A phenylalanine lies among valines and prolines on the strand-rich surface considered here, with acidic residues nearby. It belongs to the target, the ATP synthase epsilon chain from Lactobacillales.

Target sequence: MADNSNTLTVNIVTPDGLVYDHHATMVIVRSVDGDLGIMANHEPIVTPLQIGEVHVRRIDNPGHEDLIAVNGGFMEVSDNVASIVADSAERERDIDLSRAQAARDRAEKEIQAAQSQHDSDELQRAQIALQRAINRINVKNGR

Starting design, a helical minibinder of 63 residues: SEREEIAEELVRYLRVFPPRIKDMDEEAFEKLLKIFRRFEKVLPGFRPFEEALENFEEAYRRR

Predicted starting complex, target first:
């Protein structure tokens, strides 16, 4: 039986399919309790994730981190596998900045409309849409 | 509990998936199913999640 204590597999899926599947030395996620770094042989955990960046340090590309915009979801870790299920997720290279900026602008207008109509359900949905758009912009710009 | 809240949200995610099954190829489906079964292993005995996962798999196999 192979015993590779420095190898973690990172998987990210959304309702649209598989977004990420690579071997890594570390993955950093934004958990609801703060940033969480996972390496091989981490204790088993299940945790909700905030809208935020996921950073992956790949085994096959040392000195480089992949960046993924993850827009809410959950992570499970066990047996050197970290699996993320997210509402939506995009790797930095797949993000269209213009589309993300348009989504931000649309969400801002929807917030204003929901506020003027006193529609609290629509306001909450628009605020989440804004957070997701900003997350994509930040990942694309490296911050 | 926190585990119950996580399981309830995973059920919500699985209910979103059936409308998207028509665009999903078998490789993507199998990988997605494998990941949800990992979550199922760490949330044993939560019947609504187990049922939602069965329904998700059945809906894919019947389309």
């Amino acid at each position: 039986m192979a015993d590779n204590s420095n190898t973690l597999t990172v998987n990210i899926v959304t309702p649209d399919g598989l977004v990420y599947d690579h071997h890594a030395t570390m993955v950093i996620v934004r958990s609801v309790d703060g940033d969480l770094g996972i390496m091989a042989n981490h204790e088993p955990i299940v945790t909700p994730l905030q809208i935020g960046e996921v950073h992956v340090r790949r085994i096959d590309n040392p000195g480089h981190e992949d960046l993924i915009a993850v827009n809410g979801g959950f992570m499970e870790v066990s047996d050197n596998v970290a699996s993320i299920v997210a509402d939506s997720a995009e790797r930095e290279r797949d993000i269209d900045l213009s589309r993300a900026q348009a989504a931000r602008d649309r969400a801002e207008k929807e917030i204003q409309a929901a506020q003027s109509q006193h529609d609290s359900d629509e306001l909450q949905r628009a605020q989440i849409a804004l957070q997701r758009a900003i997350n994509r912009i930040n990942v694309k710009n490296g911050r | 509990s926190e585990r119950e809240e996580i399981a309830e949200e995973l059920v919500r995610y699985l209910r979103v998936f059936p409308p998207r099954i028509k665009d999903m190829d078998e490789e993507a489906f199998e990988k997605l199913l494998k990941i949800f079964r990992r979550f199922e292993k760490v949330l044993p005995g939560f019947r609504p999640f187990e049922e939602a996962l069965e329904n998700f798999e059945e809906a894919y196999r019947r389309r």

Every structure and binding outcome here is computed rather than measured. Each trial makes replacements in the best binder so far, called the template.

Problem: Binder Met24, in a loop, grazes target Pro15. Arg38, in helix 2, forms a salt bridge with target Glu76 and hydrogen bonds with Ser78 and Val81. What is the predicted binding outcome of M24L/R38F?

Solution: A reduction. The variant cannot be placed reliably on the target. Losing arginine's polar bonds is a plausible cause, though the two replacements are not separated.

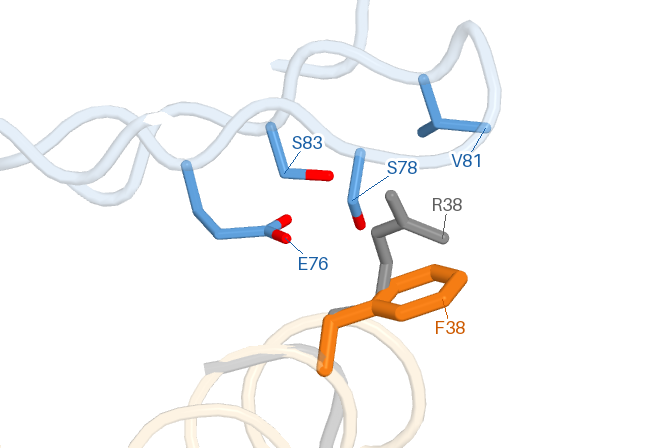
R38F near target Glu76, Ser78 and Val81, with the old side chain gray, the new one orange and target residues blue. These views use one predicted model apiece and draw its polar contacts as dashes; the text follows the consensus of the predictions, so the two can differ.

Problem: Binder Phe17, in helix 1, rests against target Thr14 and Pro15. Is complex formation predicted to be favoured or disfavoured by F17Y?

Solution: Disfavoured. No dependable pose emerges, so a poor fit for the added hydroxyl is only a guess.

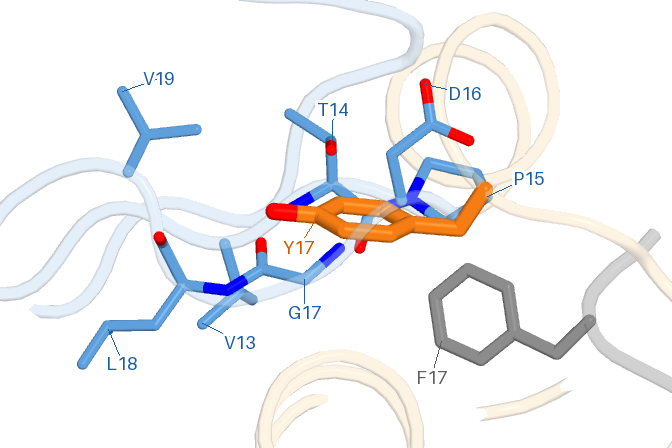
F17Y laid onto the earlier pose, near target Thr14, Pro15 and Asp16.

Problem: F17Q/L53I alters the same ring and binder Leu53, which lies in helix 3 without lasting target contact. Is this variant worth pursuing for binding?

Solution: No, it is predicted to bind worse, and its placement is uncertain. Like tyrosine, glutamine may be too polar beside target Pro15, although L53I could contribute.

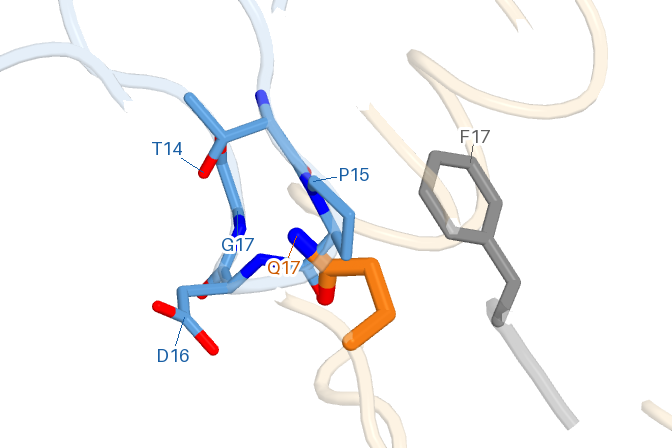
F17Q laid onto the earlier pose, near target Thr14 and Pro15.

Problem: Binder Glu2, in helix 1, brushes target Pro48. True or false: compared with the template, E2R changes predicted binding very little.

Solution: True, so the template stays. Arg2 forms a salt bridge with target Asp33, but such a pair near the chain's end may be too mobile or solvated to add much.

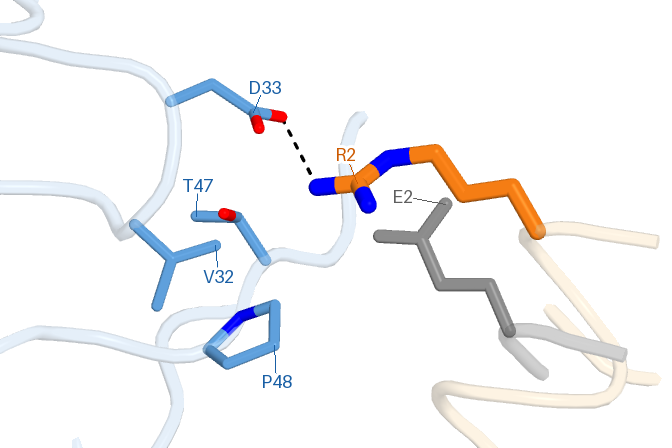
E2R near target Asp33 and Pro48.

Problem: Binder Pro18, in helix 1, has no persistent contact with the target. What is the predicted binding outcome of P18A?

Solution: An improvement, and Ala18 enters the template. It has no persistent contact either, so contacts do not explain the gain. Alanine restores a backbone hydrogen-bond donor and may steady the helix.

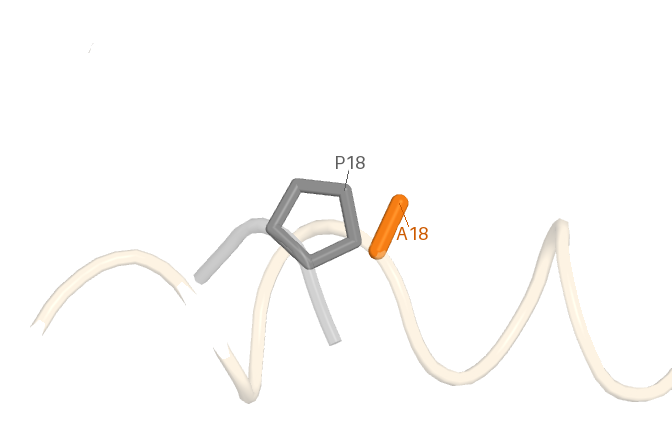
P18A, with no target residue close enough to draw.

Problem: Binder Arg3, in helix 1, only just reaches target Val46. Is complex formation predicted to be favoured or disfavoured by R3W?

Solution: Disfavoured. Trp3 finds no stable partner. Binder Arg38 loses hydrogen bonds to target Val81 and Ser83, while binder Tyr13 switches its bond from target Asp87 to Gly73. The bulky ring may disturb the fit indirectly.

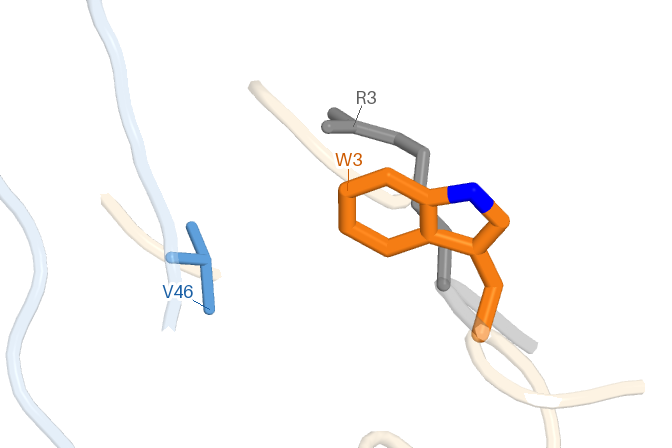
R3W near target Val46.

Problem: Binder Ile35, in helix 2, sits on target Val13, Ser83 and Val85. Is I35F worth pursuing for binding?

Solution: No, modelled binding is worse. Phe35 leaves target Val13 and reaches Phe74 and Glu76, while binder Phe36 loses target Val85. The ring is probably too bulky for this spot.

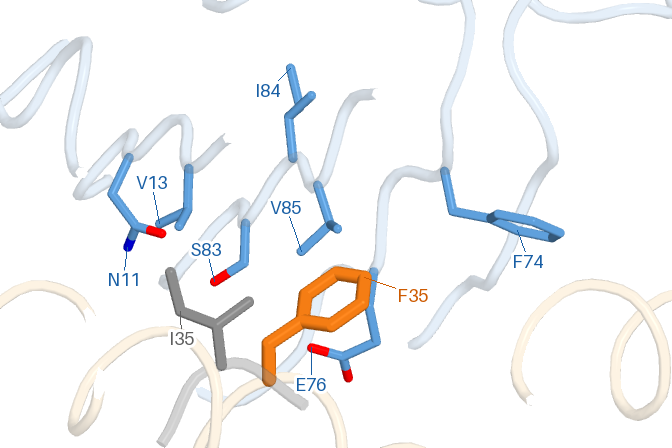
I35F among target Val13, Phe74, Glu76, Ser83 and Val85.

Problem: Binder Phe39, in helix 2, contacts target Val46, Phe74, Met75, Glu76 and Val85. True or false: F39M changes predicted binding very little.

Solution: False; predicted binding improves, and Met39 is carried forward. It keeps target Val46, Phe74 and Glu76. Among other shifts, binder Leu32 gains target Val85 and binder Val42 gains target Pro44. A flexible hydrophobic chain may let the helix settle better than a rigid ring does.

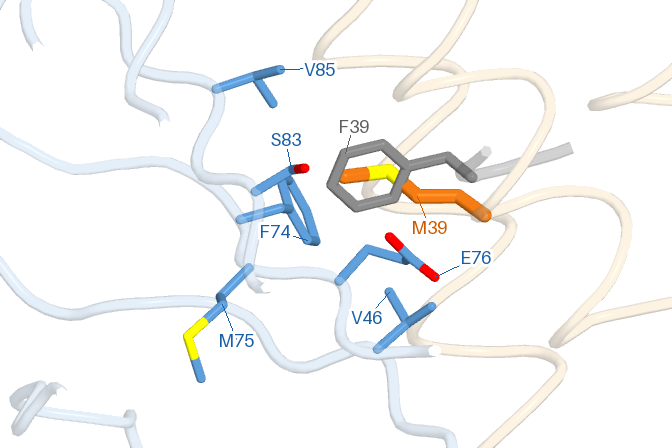
F39M beside target Val46, Phe74 and Glu76.

Problem: In binder helix 2, Phe36 touches target Val85, and binder Val42 meets target Pro44, Ile45 and Val46. What is the predicted binding outcome of F36L/V42Y?

Solution: No meaningful shift, and neither is kept. Leu36 lacks steady contact, while Tyr42 retains target Ile45 and Val46. These positions may be tolerant, or the effects may cancel.

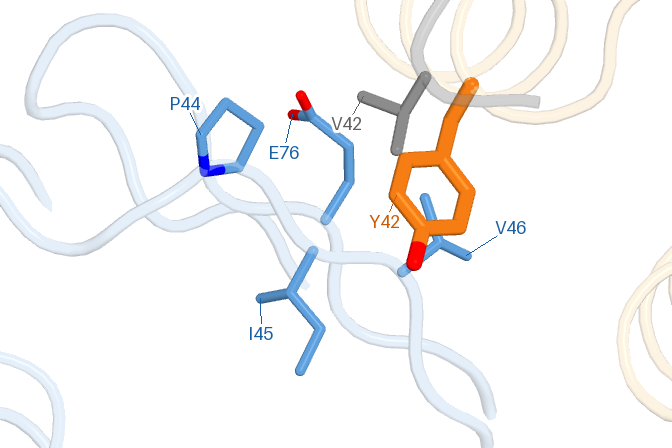
V42Y near target Pro44, Ile45 and Val46.

Problem: Binder Leu10, in helix 1, leans on target Phe74. Is complex formation predicted to be favoured or disfavoured by L10V?

Solution: Strongly disfavoured. Val10 still touches that ring, but binder Glu9 no longer does, and binder Arg20 loses its salt bridge to target Asp87. The shorter, beta-branched valine probably changes how helix 1 sits.

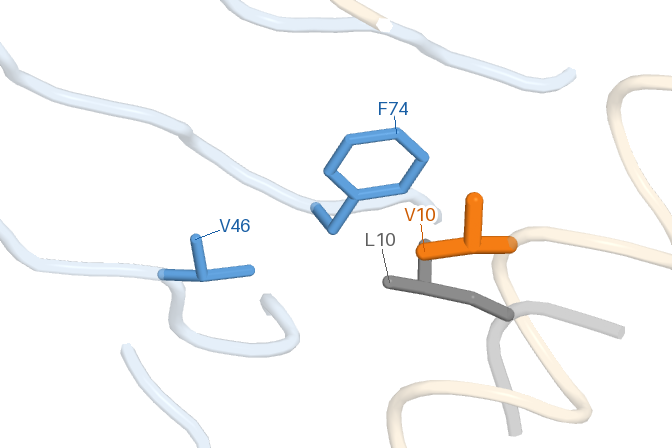
L10V near target Val46 and Phe74.

Problem: Binder Glu9, in helix 1, lies against target Phe74, and binder Leu32, in helix 2, against target Val13 and Val85. Is E9D/L32F worth pursuing for binding?

Solution: No, it is expected to bind worse. Asp9 keeps its contact and Phe32 adds target Thr14 and Pro15, yet binder Arg20 loses its bridge to target Asp87. The ring may crowd that region, but neither replacement is tested alone.

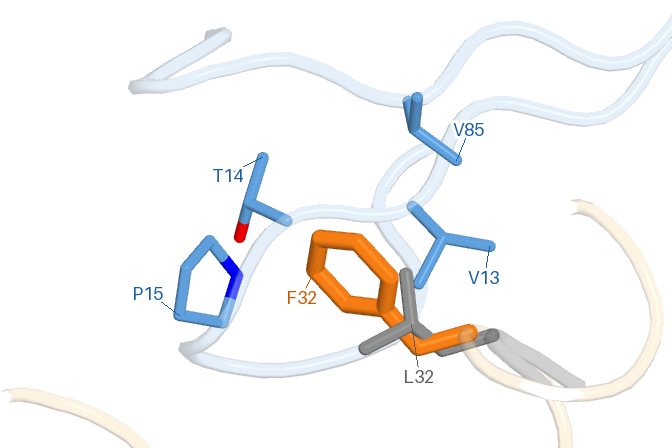
L32F near target Val13, Thr14, Pro15 and Val85.

Problem: The template still has Leu10 against target Phe74. True or false: L10A changes predicted binding very little.

Solution: False; predicted binding deteriorates sharply. Ala10 scarcely reaches the ring, and binder Glu9 and Arg20 suffer the same losses as with valine. Since alanine suits helices, missing side-chain bulk is the likelier cause.

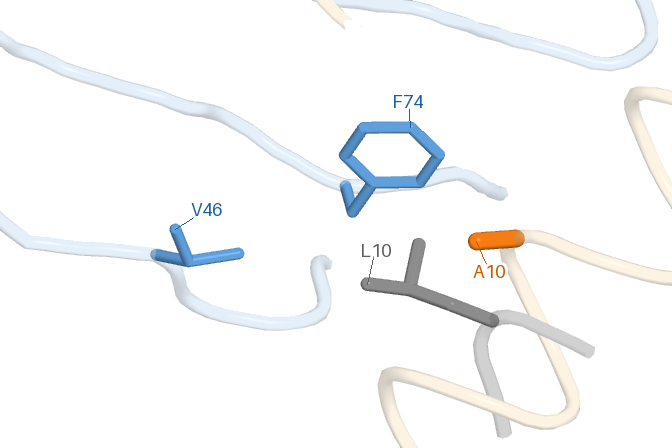
L10A near target Val46 and Phe74.

Problem: Binder Ala28, in helix 2, skims target Val13 and Gly17. What is the predicted binding outcome of A28V?

Solution: An improvement, and Val28 joins the template. It nestles against target Pro15 and Gly17, although binder Lys31 loses target Leu18. The added methyl groups seem to fill a small gap.

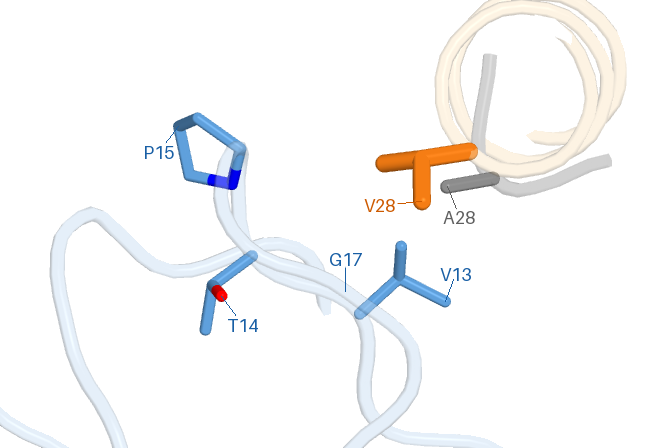
A28V near target Val13, Pro15 and Gly17.

Problem: Binder Leu10 touches target Phe74. Further along helix 1, Arg20 rests on target Pro15 and pairs with Asp16 and Asp87. Is complex formation predicted to be favoured or disfavoured by L10M/R20K?

Solution: Strongly disfavoured. The pose shifts. Met10 keeps target Phe74, and Lys20 keeps target Pro15 and Asp16 but not Asp87. Lysine may be unable to span both acids, though losing leucine's shape could matter as much.

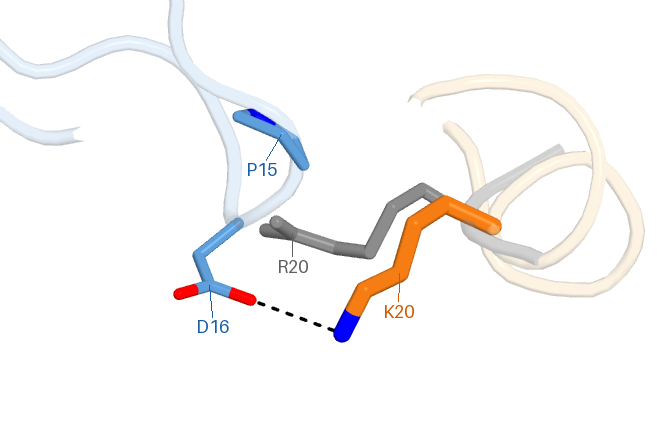
R20K near target Pro15 and Asp16, with the old binder laid onto the new pose.

Problem: Binder Tyr13, in helix 1, covers target Gly73 and Phe74 and hydrogen-bonds to the backbone of Asp87. Binder Phe17 touches target Pro15. Is Y13F/F17M worth pursuing for binding?

Solution: Yes, it is predicted to bind better, and both replacements are kept. Phe13 gives up the hydrogen bond but adds target Val85 and Ala86, while Met17 stays on target Pro15. Nonpolar side chains appear to suit both spots, though the credit cannot be divided.

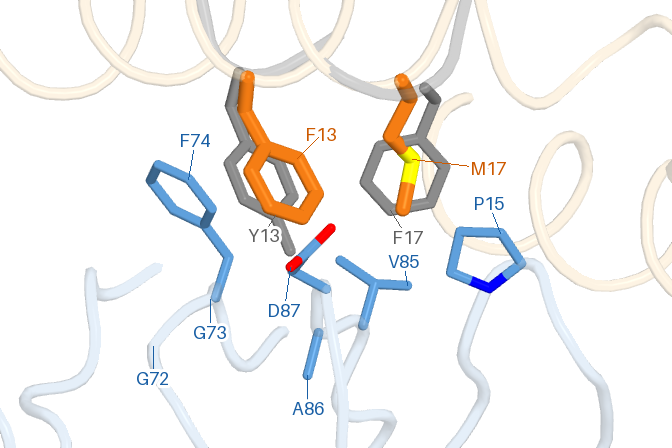
Y13F/F17M near target Pro15, Gly73, Phe74, Val85 and Ala86.

Problem: Binder Arg38 pairs with target Glu76 and hydrogen-bonds to the backbone of Ser78 and Val81. True or false: R38Y changes predicted binding very little.

Solution: False; predicted binding deteriorates greatly. Tyr38 lies against target Glu76 and Ser78 without those polar bonds. As with phenylalanine earlier, a neutral ring apparently cannot stand in for arginine's charge and hydrogen-bond donors.

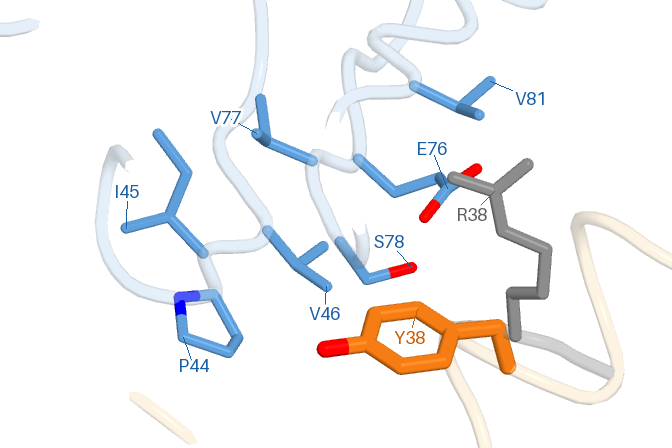
R38Y near target Glu76, Ser78 and Val81.

The best design carries Y13F/F17M/P18A/A28V/F39M. It is predicted to bind far better than the start, with a confidently modelled interface.

Final sequence: SEREEIAEELVRFLRVMAPRIKDMDEEVFEKLLKIFRRMEKVLPGFRPFEEALENFEEAYRRR

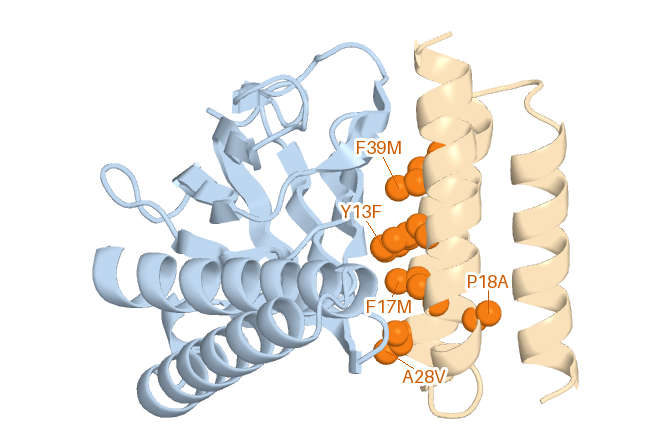
The final complex, with the target pale blue, the binder pale orange and side chains that differ from the start as orange spheres.

The predictions favour a closely fitted nonpolar face over target Phe74, Val85, Val13 and Val46, supplied by binder Leu10, Phe13, Leu32, Ile35 and the flexible Met39. Around target Pro15, they favour binder Met17 and Val28, with alanine rather than proline at nearby position 18. Binder arginines serve the acidic residues: Arg38 for target Glu76 and the neighbouring backbone, and, less certainly, Arg20 for target Asp16 and Asp87.

In the binder, the predictions argue most strongly against shortening Leu10 or exchanging Arg38 for a ring. They also discourage bulky aromatics at positions 3 and 35 and, more tentatively, polar groups at position 17.